The target was a DUF2911 domain-containing protein.

Target sequence: MKQFKTFSNVLLAMAFIWLTSSGLMAQDKDKNKRPSPPAQVTNTVNGTTVTIDYSQPSVKGRTIWGDLVPYGKVWRTGANEATWIEVSADVKIGDKTLPKGKYSMFTIPGEDEWVVIFNSTWDQWGHYNYDKSKDVLRVKATPLKSAKFSEQFTIGLSEDGVVNMDWANLSARFDID

Starting minibinder sequence: QPDLSGLSPAERQGVEMLAKILLYRRILKENGVKVPFADKYSDEELIKMYEKGDDPILQKVYDRAKEAMEKLQQ

All structures and effects on binding described here were a model's predictions, plausible but not measured.

The first design combined Y50→P and E67→R, and neither it nor the starting binder was clearly the better predicted binder. Binder Y50 had rested against target M25, Q27 and W125, whereas proline only grazed target P35 and N80. Position 67 made no lasting contact either way. The pose shifted, bringing binder E11 onto target W125 and binder I47 onto target L19, which may have offset the loss. The starting design was kept.

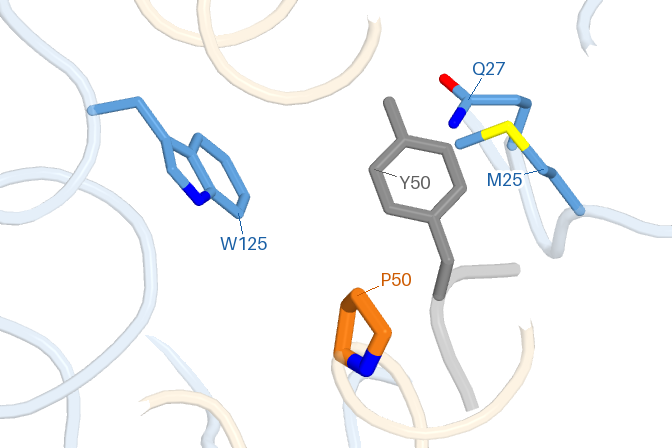
Y50→P near target M25, Q27 and W125, with the old side chain gray, the new one orange and target residues blue. Only one of the repeated predictions is pictured each time, with dashes for its possible hydrogen bonds; a bond that most other predictions lack is treated as absent in the text.

After L18→D and Y50→V, modelled binding moved downward from the start. No reliable pose emerged. Placing a charge where binder L18 had brushed target M25, while removing the tyrosine ring, may have disrupted a nonpolar patch.

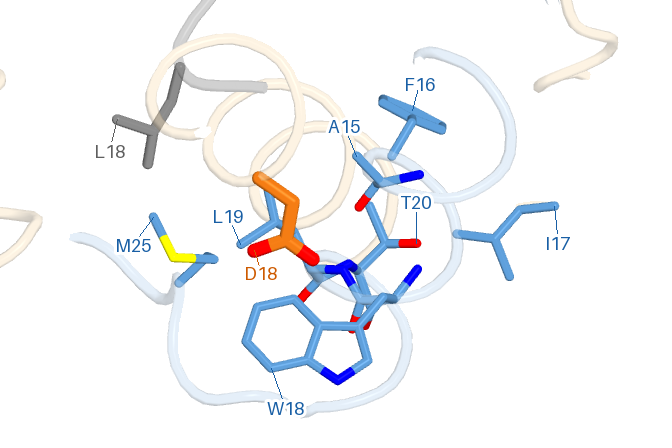
L18→D overlaid on the earlier pose, near target F16, L19 and M25.

With D55→E and Q59→R, predicted binding deteriorated, and the binder could not be placed with confidence. Binder Q59 had hydrogen-bonded to target R76, so arginine there may have met charge repulsion.

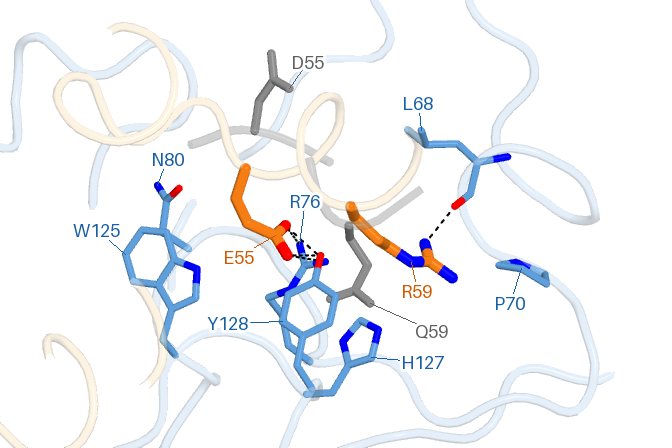
Q59→R and D55→E near target R76, N80 and H127.

G14→Y, D55→M and I57→G rendered the binder less sticky in the model. The original residues had lightly touched target W125, N80 and R62, respectively. The new pose was uncertain, but added bulk or a helix loosened by glycine could have been responsible.

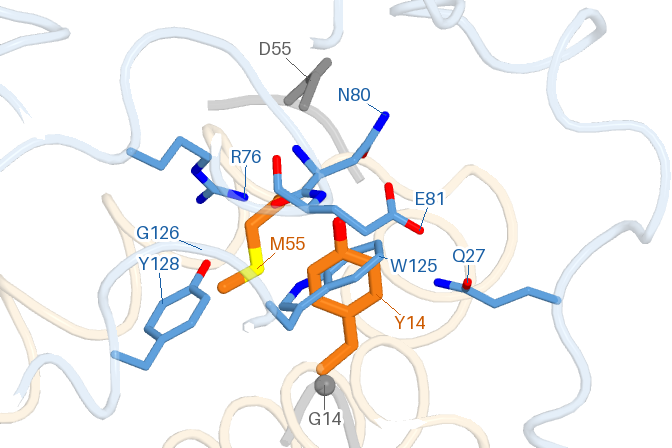
D55→M and G14→Y overlaid on the earlier pose, near target N80 and W125.

Upon D55→N and L58→V, the complex was predicted to form less readily. Binder D55 had only skimmed target S36 and N80, and binder L58 had no steady partner. With no dependable new pose, the contacts left this decline unexplained.

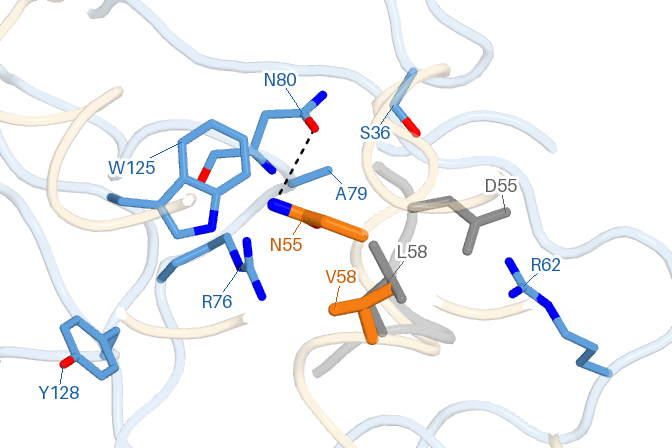
D55→N and L58→V near target S36, R76 and N80.

The A10→K and Q13→Y substitutions compromised predicted affinity and left the pose unresolved. In the binder's first helix, A10 had fitted against target D123, Q124 and W125, while binder Q13 hydrogen-bonded to the backbone of that tryptophan. Larger side chains may have crowded this target loop.

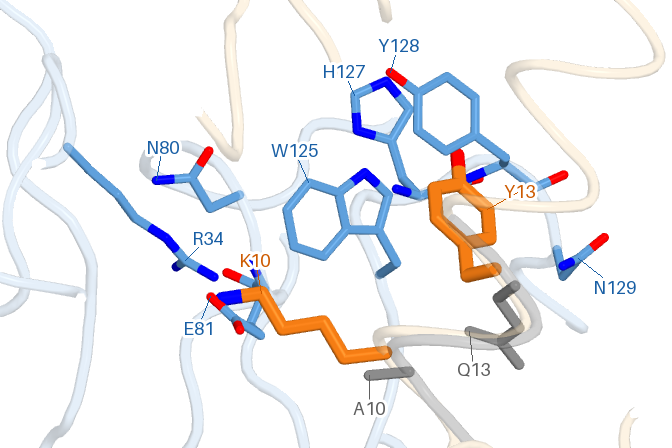
A10→K and Q13→Y overlaid on the earlier pose, near target W125 and N129.

Between the starting design and one with Y50→I and E51→D, the better predicted binder was the variant, by far. In the binder's third helix, I50 kept target M25 and W125 and traded target Q27 for L24. Binder E51 had made a backbone hydrogen bond with target D28; aspartate instead touched target L24 and bonded to the target M25 backbone. Binder L7, E11 and V15 also gained contacts with these two nonpolar residues, suggesting a closer fit around them. Neither substitution was tested alone, and both were carried forward.

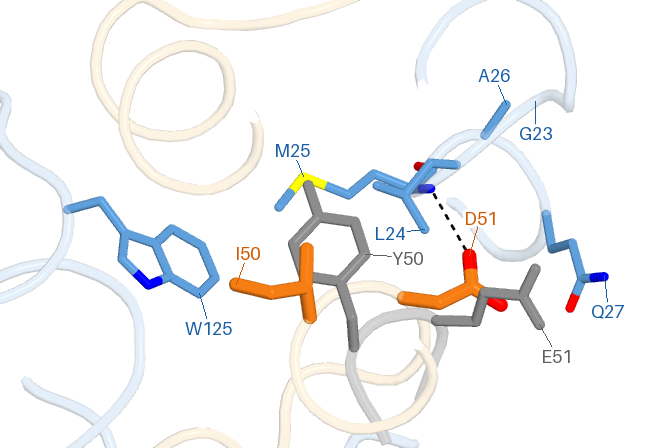
Y50→I and E51→D near target L24, M25 and W125.

Following G14→F, K52→D and Y62→L, computed binding fell sharply relative to the best design so far. The new side chains lay against target W125, P35 and Y128, respectively, the last also the old tyrosine's partner. However, binder V15 left target L24, and binder E16 lost its hydrogen bond to target Y128. These indirect losses may have outweighed the new packing.

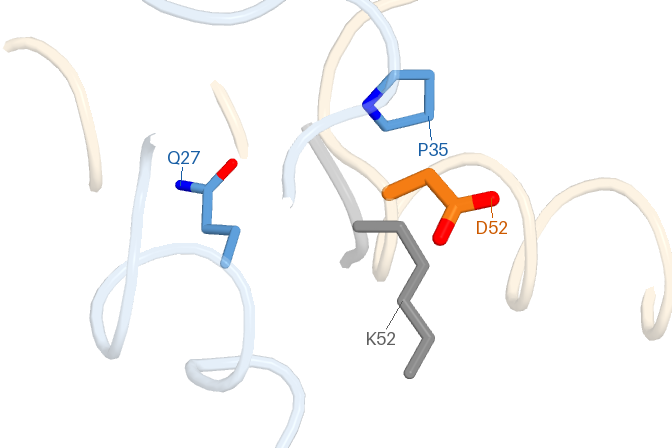
K52→D near target Q27 and P35.

With A10→T and L23→S, predicted binding deteriorated greatly, and no trustworthy pose remained. Binder L23 had nestled against target L11 and L12, a greasy surface that small, polar serine probably suited poorly. Threonine may also have fitted less well than alanine beside target Q124 and W125.

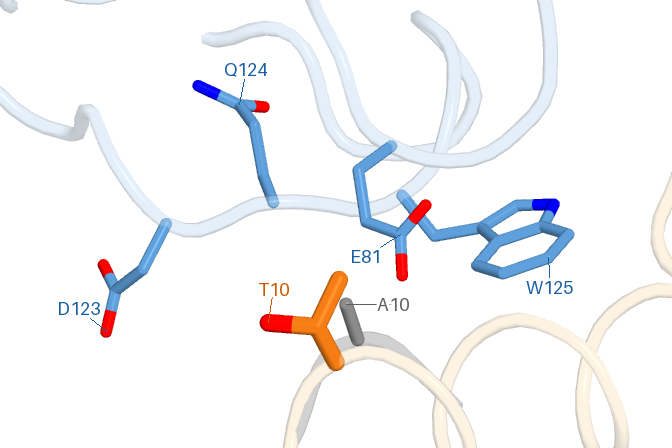
A10→T near target D123, Q124 and W125.

P2→N, D51→F and G53→T made the binder far less sticky in the model, with no settled pose. Binder P2 had touched target I17 and T20, binder D51 had bonded to target M25, and the backbone of binder G53 had hydrogen-bonded to target S36 and N80. That loop geometry may have depended on glycine's flexibility.

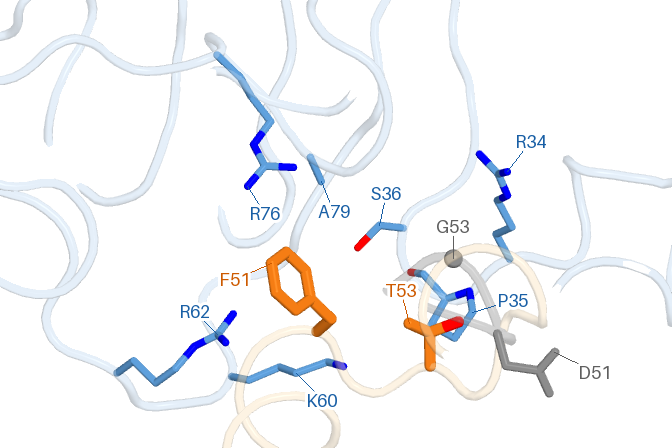
D51→F and G53→T overlaid on the earlier pose, near target R34, P35 and S36.

Upon E16→R, P56→V and Q59→M, the complex was expected to form more readily. Binder R16 kept target F16 but lost glutamate's hydrogen bond to target Y128, and valine met target L68 where proline had met target P57. Binder M59 gave up a hydrogen bond to the target Y128 backbone and lay along target R76, H127 and Y128, whose broad side chains plausibly suited flexible, nonpolar methionine. Binder M17 also gained target W125. All three substitutions were kept.

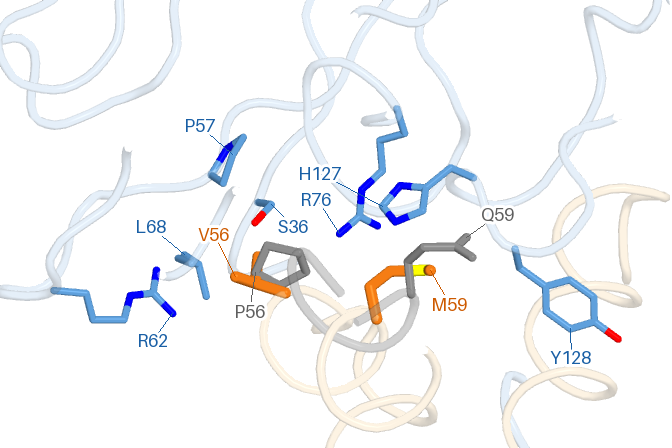
P56→V and Q59→M near target L68, R76, H127 and Y128.

The Q13→L, I50→L and M59→T substitutions severely compromised predicted affinity, leaving the binder's placement uncertain. Binder L13 could not reproduce glutamine's hydrogen bond to the target W125 backbone, and threonine probably lacked methionine's reach. Leucine at binder position 50 also changed the shape offered to target L24, M25 and W125.

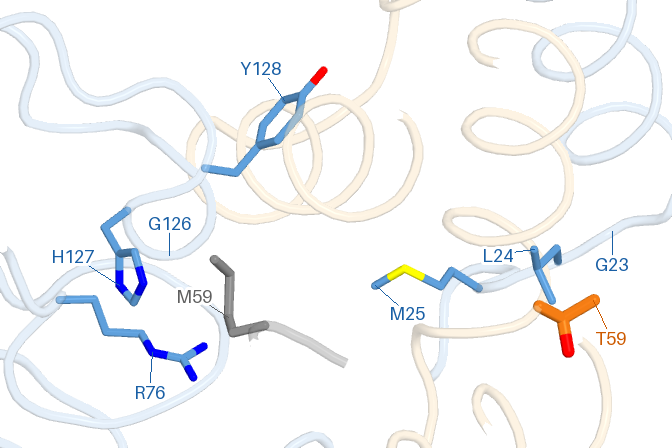
M59→T overlaid on the earlier pose, near target R76, H127 and Y128.

Of the best design so far and its R12→Q, M49→K and V56→E variant, the former was predicted to bind better. Binder Q12 and K49 made no steady contacts. Binder E56 exchanged valine's contact with target L68 for target P57, a hydrogen bond to target S36 and salt bridges with target K60 and R62. These may not have repaid the cost of stripping water from the charge, and binder Q13 also lost target Q124.

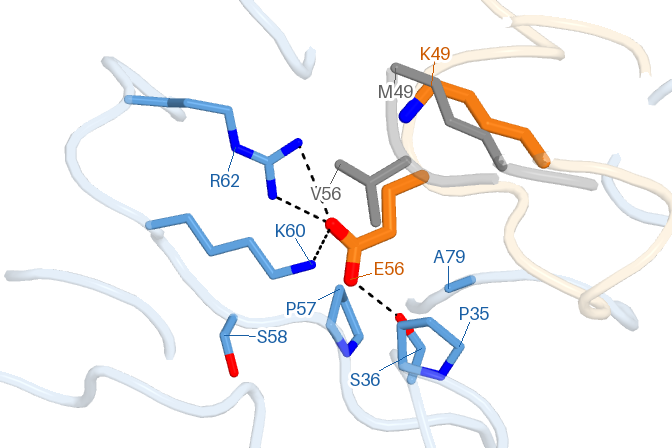
V56→E and M49→K near target S36, K60 and R62.

After K20→H and D51→A, modelled binding moved upward. Like lysine, binder H20 lay against target L12 and Y128, but it added a hydrogen bond to the tyrosine, which binder R16 now touched too. Alanine gave up the bond to the target M25 backbone and only grazed that loop, suggesting that the bond was dispensable. Both substitutions were carried forward.

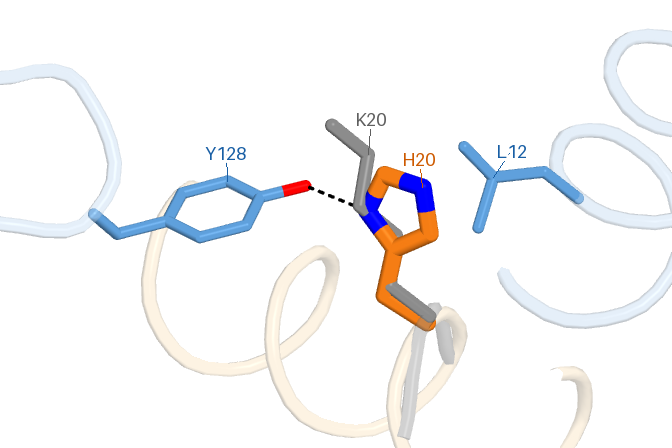
K20→H near target L12 and Y128.

With V56→F and M59→Q, predicted binding deteriorated steeply against the best design so far. Valine had touched target P57, and phenylalanine added target R62, I64, L68, V69 and W167. Glutamine hydrogen-bonded to target H127 and Y128 but lost much of methionine's packing, and binder M17 left target W125. Those losses, or strain from accommodating the ring, may have outweighed the extra contacts.

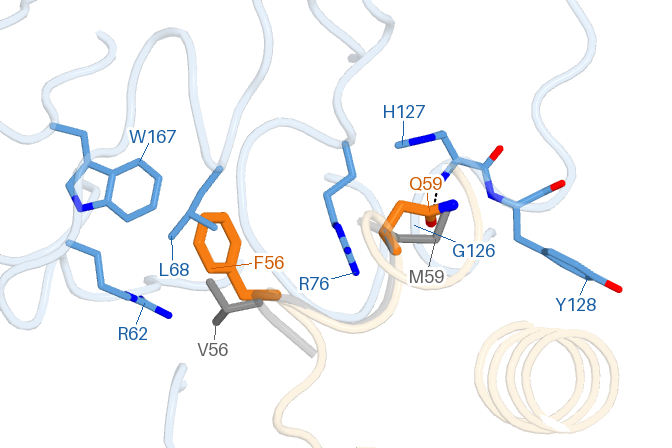
V56→F and M59→Q near target L68, H127, Y128 and W167.

Q1→S and Y62→K rendered the binder much less sticky in the model. Position 1 had no lasting contact before or after. Binder K62 still touched target Y128, but probably replaced an aromatic partner poorly. Binder Q13, R16 and A19 also lost target N129, Y128 and A15, respectively.

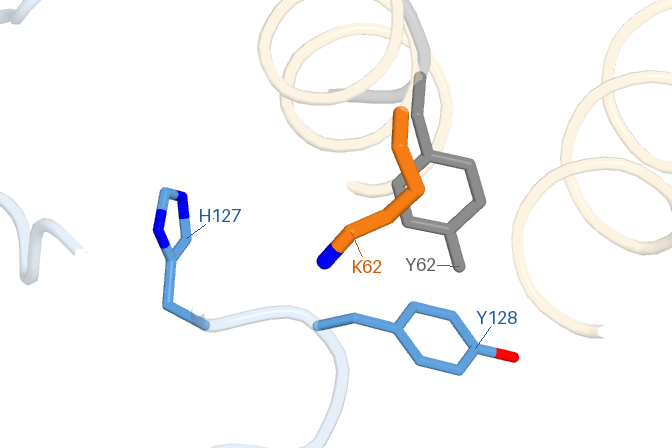
Y62→K near target H127 and Y128.

The best design overall carried E16→R, K20→H, Y50→I, E51→A, P56→V and Q59→M. It was predicted to bind far better than the start, with a confidently modelled interface.

Final sequence: QPDLSGLSPAERQGVRMLAHILLYRRILKENGVKVPFADKYSDEELIKMIAKGDDVILMKVYDRAKEAMEKLQQ

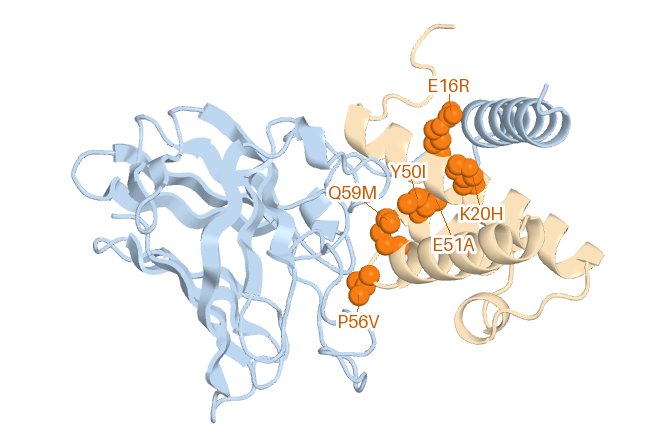
The final complex, with the target pale blue, the binder pale orange and side chains that differ from the start as orange spheres.

Overall, the predictions favored nonpolar binder residues V15, A19, L23 and I27 along the target helix bearing F4, L11, L12 and F16, and isoleucine at binder position 50 against target M25 and W125. Around target Y128 they favored flexible M17 and M59, long R16, hydrogen-bonding H20 and aromatic Y62 on the binder. Polar anchors joined binder Q13 to the target W125 backbone, binder G53 and D55 to target N80, and binder D55 and K60 to target R76 and D67, respectively.

The predictions disfavored designs that enlarged binder A10, G14 or G53, replaced Q13, D55 or Y62, made L18 or L23 polar, or put charge or a large ring at position 56. Because substitutions always came in groups, these preferences for individual positions remained inferences.